Designing a nanobody against a PIN domain protein

The target was a PIN domain-containing protein from Streptosporangiaceae. Its site was mostly helical, spanning roughly G17 to E32 and K54 to D67, with hydrophobic residues such as L21, M24, L59, I63 and M66 amid many charged ones. All structures and effects described here were computed, and none rests on a binding measurement.

Target sequence: MTLPPLILDTGILTELGRGDLNLMEMIARWDEQGQPMVISAVAIAAASRDYGSKDSADLLLGITTMDQITVAGLREAEHGVVLASALNQTGLDWGDAHVAALADTSVCPILTLDGSQWTQAARAFDEPLHIIEIADPPDH

Starting nanobody: QVQLQESGGGLVQPGGSLRLSCAASGSISGFKFMGWYRQPPGKQREWVATIFRNGIIAYADSVKGRFAISRDNAKNTVYLQMNDLKPEDTAVYYCNAMSNLDASWGQGTQVTVSS

Here is the predicted structure of the unmutated complex.
Amino acid sequence: MTLPPLILDTGILTELGRGDLNLMEMIARWDEQGQPMVISAVAIAAASRDYGSKDSADLLLGITTMDQITVAGLREAEHGVVLASALNQTGLDWGDAHVAALADTSVCPILTLDGSQWTQAARAFDEPLHIIEIADPPDH
Amino acid sequence: QVQLQESGGGLVQPGGSLRLSCAASGSISGFKFMGWYRQPPGKQREWVATIFRNGIIAYADSVKGRFAISRDNAKNTVYLQMNDLKPEDTAVYYCNAMSNLDASWGQGTQVTVSS
Repeated sequence: MTLPPLILDTGILTELGRGDLNLMEMIARWDEQGQPMVISAVAIAAASRDYGSKDSADLLLGITTMDQITVAGLREAEHGVVLASALNQTGLDWGDAHVAALADTSVCPILTLDGSQWTQAARAFDEPLHIIEIADPPDH
Repeated sequence: QVQLQESGGGLVQPGGSLRLSCAASGSISGFKFMGWYRQPPGKQREWVATIFRNGIIAYADSVKGRFAISRDNAKNTVYLQMNDLKPEDTAVYYCNAMSNLDASWGQGTQVTVSS
């Protein structure tokens, strides 16, 4: 059975890059079970800017090497145009705008830690984006 | 579920070194990743270092250049070599591992860096 890919939003990537073990374990379990996942290269850049050094990005880079993870970049000119449209339509920062663009064009769900931040943006498209919120990860 | 046992903690002076070990109850060669976290007194548990199955290694900024993670598949053990230790490295250090579908924590080992 081919599962639809889950697209990880910038908030997920930020916490993964900080070593959130519960998220890392969840991603690893999905990878083992054959669940396709997509990570935006623009969202990697957005999350990485907040770490304060590029050594923190190494954890995200290691995570992207898992078998079921595909990194989606801006490999064609049309990808840039679609991103610009998503920026204008949603008002999101660049990383999550690219996540929205990927979700809209692929009809794949967005995985997030905070569904409330997607309430308006998800309605910006002809077909509303499908948002999957992960219930409260453990806080220390 | 794989069981993990940390060892090697202790009291050390600033500038000193310690080597932590994390022995697994089974083969670690297939684990997706293993790593170290620490909980300083009165603070939340924080990530220290991770080693992935493919050999990629990542470190938290606060320990980069001073700590080295490694693994020995023959001994089913992951190590954390801690050099140039500082008082802010004082914490309980926990080993974790992610096998296929199983996640495990160790019970922790105390590291105290005190002059």

Residues are numbered sequentially along each chain, rather than by an antibody scheme. Substitutions were always in the binder, and each variant was made from, and compared with, the best design so far.

The first variant carried N100G in CDR3, where the asparagine had rested against target E32. It was predicted to bind more tightly and became the best design so far. Glycine hardly reached E32, but binder K32 gained contact with target D31, and binder F33 with target A28. Removing the side chain may have let the neighboring loops settle against this helix.

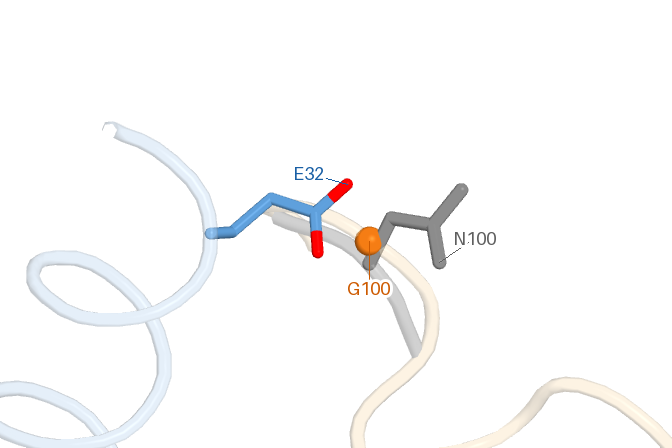
N100G beside target E32, with the old side chain gray, the new one orange and target residues blue. The close-ups each come from a single predicted structure, whose polar contacts are dashed; the text counts only contacts that most of the models share.

Next came F52L in CDR2 with L101F in CDR3. F52 had lain against target L59, G62 and I63, while L101 had touched target R29, E32 and Q33, with a backbone hydrogen bond to R29. The calculation strongly disfavored the pair and found no reliable binding arrangement. This variant alone could not show which substitution was responsible.

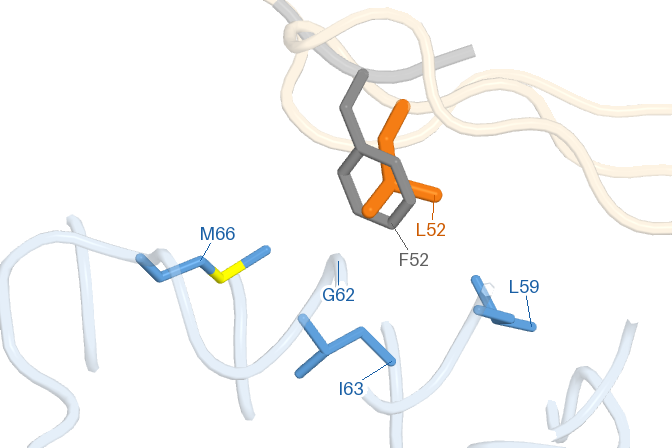
F52L with target L59, G62, I63 and M66.

Another variant combined L101H, at that same CDR3 position, with F33K in CDR1, where phenylalanine had contacted target M24, A28 and M66. It was expected to be a much weaker binder and could not be placed confidently on the target. A charge facing nonpolar residues was a plausible cause, though the histidine might have contributed.

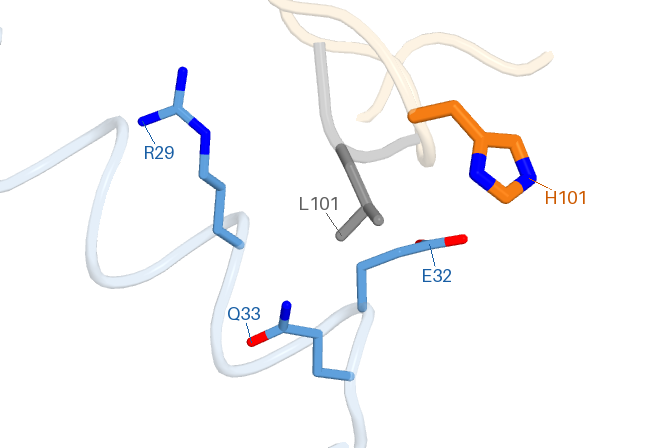
L101H with target R29, E32 and Q33, the variant laid onto the earlier design's pose.

F33R changed only the ring facing target M24, A28 and M66. It was predicted to impair binding severely, again without a dependable model of the complex. Together with the lysine variant, this suggested that the patch suited a hydrophobic side chain and tolerated positive charge poorly.

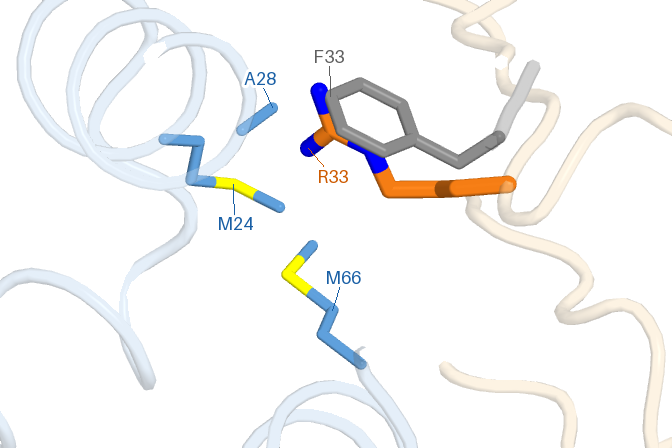
F33R with target M24, A28 and M66.

In CDR2, I56Y replaced an isoleucine that had touched only target G62. The calculation favored it, and it was kept alongside G100. Tyrosine covered both L61 and G62, probably because a broad ring can lie across the helix surface that a glycine leaves open. Binder M98 also shifted from target A28 and R29 toward L21 and M24, and binder L101 lost its hydrogen bond to R29.

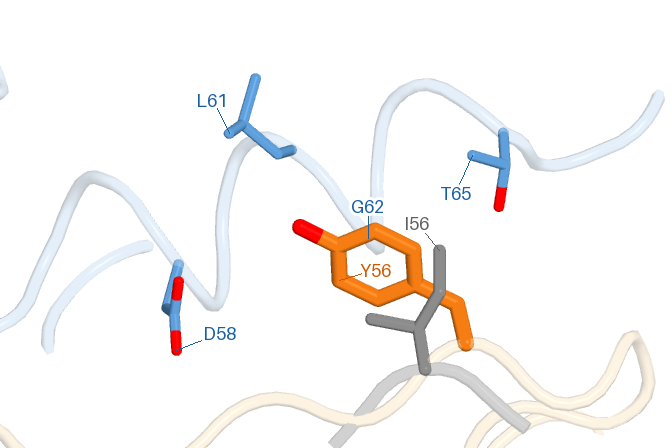
I56Y with target D58, L61, G62 and T65.

M98Y altered the CDR3 methionine now lying against target L21, M24 and E25. This variant was predicted to bind more weakly. Tyrosine hydrogen-bonded to target R29 and the E25 backbone and touched A28, but left L21 and M24, while binder L101 lost contact with target E32. The rigid ring may have fitted less easily than a flexible chain.

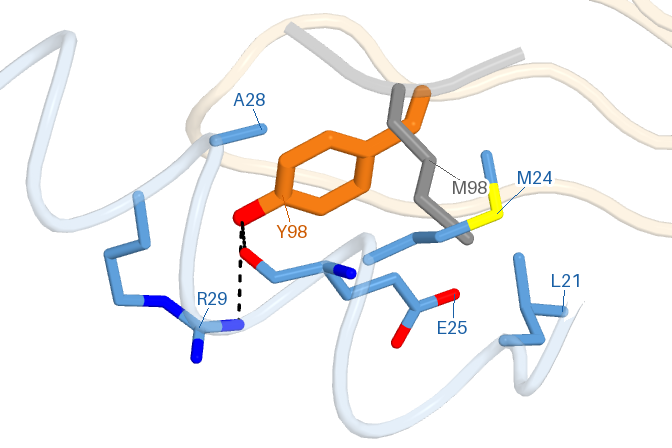
M98Y with target L21, M24, E25, A28 and R29.

F52Y added a hydroxyl to the ring resting on target L59, G62 and I63. Binding was predicted to be much weaker. Tyrosine kept all three contacts and added hydrogen bonds to the backbone of L59 and I63, so the contacts did not explain the result. Possibly, burying a polar group here cost more than those bonds returned.

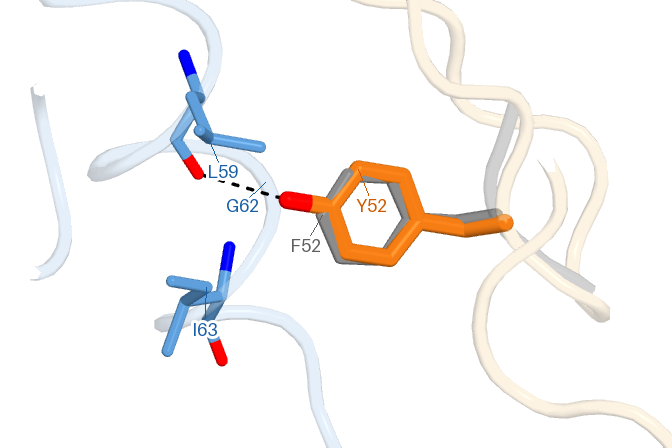
F52Y with target L59, G62 and I63.

F52L was then tried alone against the same three target residues. It was strongly disfavored by the calculation, and no convincing complex emerged. Leucine was therefore enough to do the damage without L101F. It is hydrophobic, but perhaps too small and differently shaped to fill the space occupied by a flat ring.

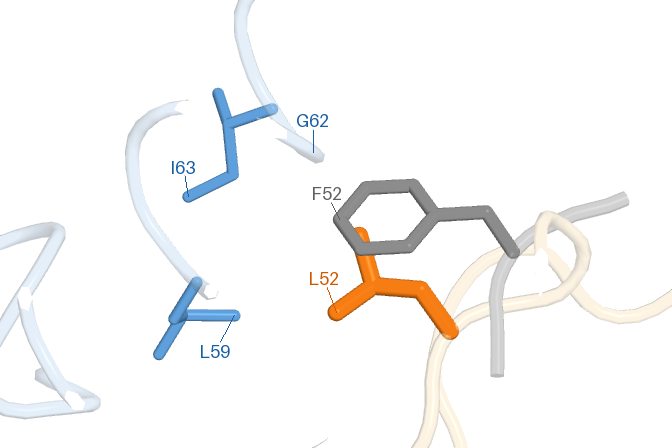
F52L with target L59, G62 and I63.

L101Y replaced a leucine whose remaining partner was target E32. Predicted binding was essentially unchanged, and the substitution was not kept. Tyrosine retained the contact and added a hydrogen bond to E32. An exposed glutamate is already well served by water, which may explain why the bond brought so little.

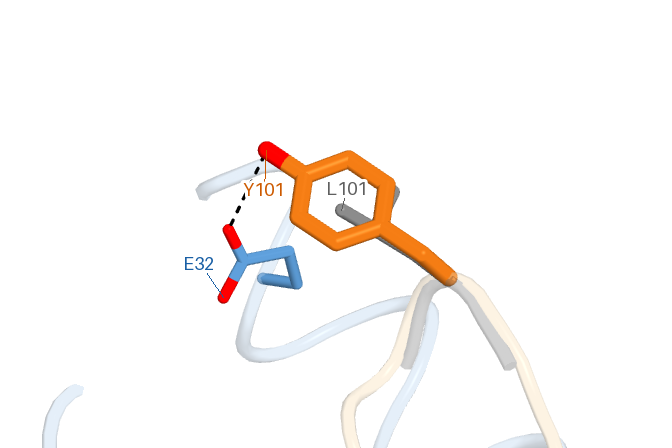
L101Y with target E32.

G100N restored the original asparagine where glycine had only grazed target A28, R29 and E32. The variant was expected to be a far weaker binder. Asparagine scarcely met E32, and CDR3 regained some earlier contacts while binder M98 lost target L21 and M24. As in the first variant, glycine appeared to matter through loop shape rather than direct contact.

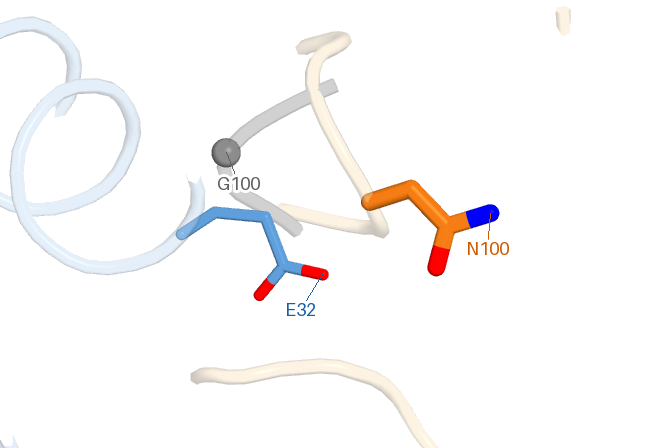
G100N with target E32, the old binder laid onto the new pose.

Next door, S99R replaced a serine with only glancing contact to target A28 and E32. It was predicted to impair binding. Arginine formed no salt bridge with E32, and binder M98 lost target L21, although binder R53 paired with target D67. The long side chain may have disturbed the loop without reaching a useful partner.

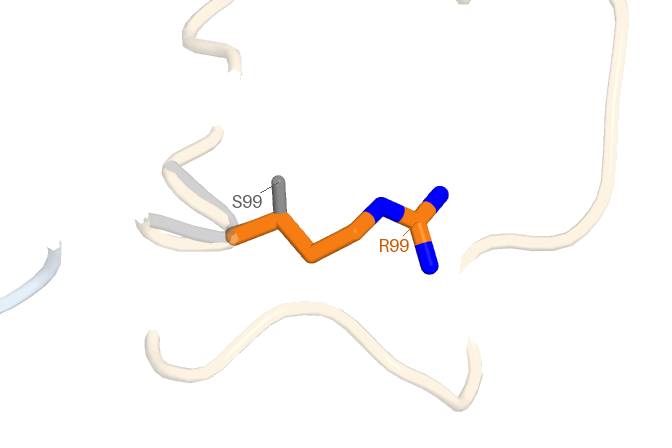
S99R, with no target residue close enough to be drawn.

T50W and N54L were introduced together in CDR2. T50 had touched target L59, and N54 had hydrogen-bonded to target T65. The pair was heavily disfavored by the calculation, leaving the binder's placement uncertain. Crowding by tryptophan or loss of the hydrogen bond could have been responsible, but neither was tested separately.

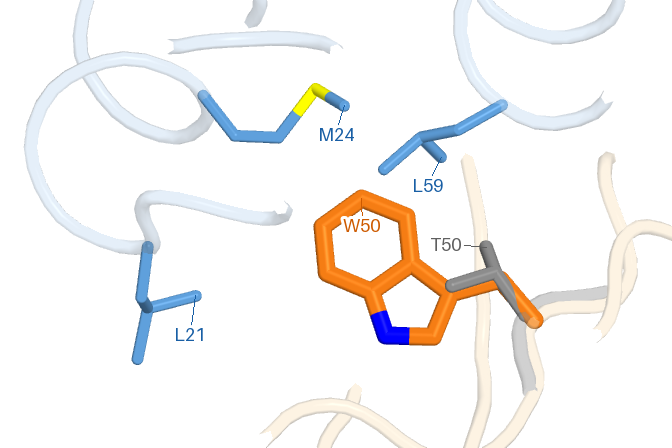
T50W with target L21, M24 and L59.

Another CDR2 pair joined F52L, facing target L59, G62 and I63, with Y59F, where the binder's backbone had hydrogen-bonded to target D58. It was predicted to bind far more weakly, with no trustworthy bound model. Because F52L alone had behaved the same way, little could be learned about Y59F.

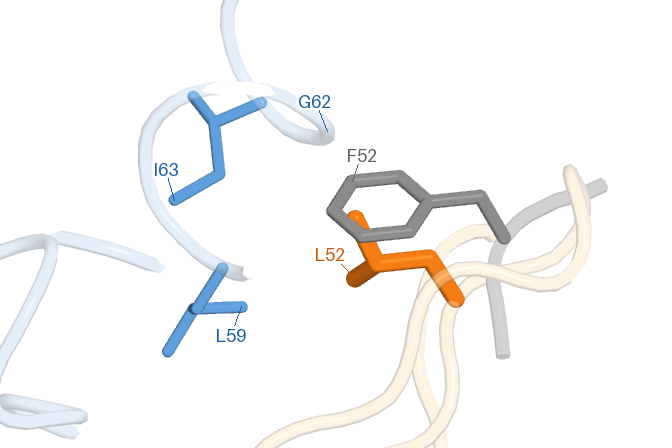
F52L with target L59, G62 and I63.

In CDR3, M98Q was combined with L101K. The methionine had touched target L21, M24 and E25, and the leucine target E32. Together they were predicted to improve binding, and both were carried forward. Glutamine kept only E25, while lysine formed a salt bridge with E32. Binder K32 and F52 also reached target M66, and binder R53 paired with target D67. Polar and positive side chains plausibly suited this acidic stretch, though neither substitution could be credited alone.

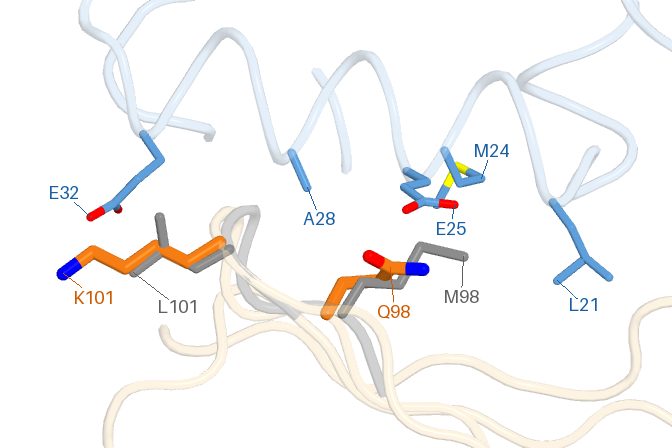
M98Q and L101K with target L21, M24, E25, A28 and E32.

Y59D in CDR2 was paired with S99A in CDR3. The tyrosine had only brushed target D55 and D58, and the serine target E32. This variant was expected to be a much weaker binder. Aspartate stayed marginally near D55, and alanine had no consistent partner. Binder K32 and F52 lost target M66, and binder N54 lost its bond to T65. Repulsion between aspartates was one possible cause, but the two substitutions were not separated.

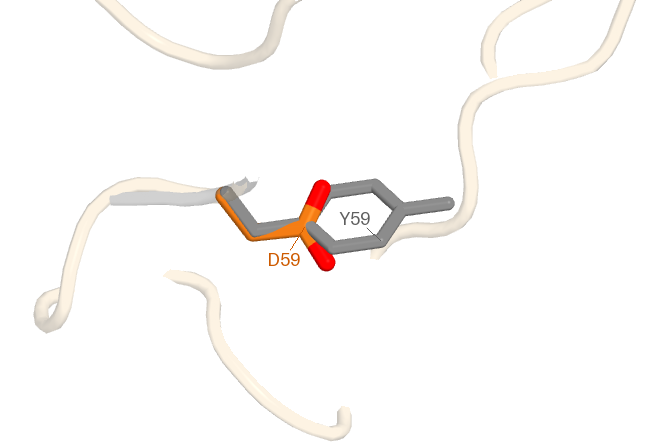
Y59D, with no target residue close enough to be drawn.

The best design overall carried I56Y, M98Q, N100G and L101K. It was predicted to bind far more tightly than the starting nanobody, with a confidently modelled interface.

Final sequence: QVQLQESGGGLVQPGGSLRLSCAASGSISGFKFMGWYRQPPGKQREWVATIFRNGYIAYADSVKGRFAISRDNAKNTVYLQMNDLKPEDTAVYYCNAQSGKDASWGQGTQVTVSS

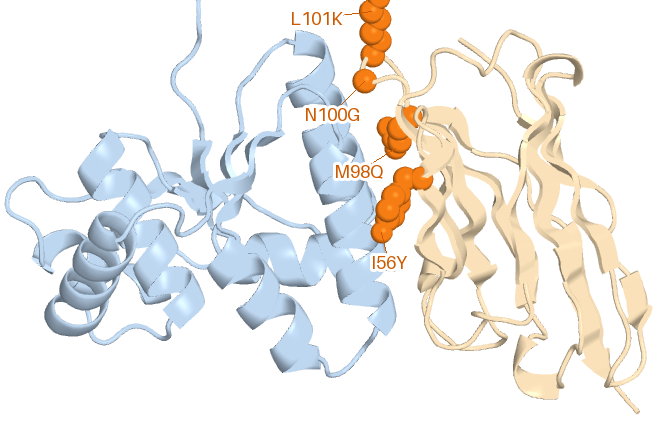
The final complex, with the target pale blue, the binder pale orange and side chains that differ from the start as orange spheres.

For this target, the predictions favored two phenylalanines at the hydrophobic center: binder F33 against target M24, A28 and M66, and binder F52 against target L59, G62, I63 and M66. They also favored tyrosine at binder position 56, covering target L61 and G62, and glycine at 100. The acidic edge was matched by binder K32 and K101 at target D31 and E32, with binder Q98 beside target E25. Binder R53 and N54 met target D67 and T65, while framework Y37, W47 and W105 covered target G19, L21 and L59, though these contacts were never tested individually.

The predictions argued against positive charge at binder position 33, leucine or tyrosine at 52, tyrosine at 98, arginine at 99 and asparagine at 100, as well as the pairs T50W with N54L and Y59D with S99A. Extra hydrogen bonds alone were a poor guide to predicted binding.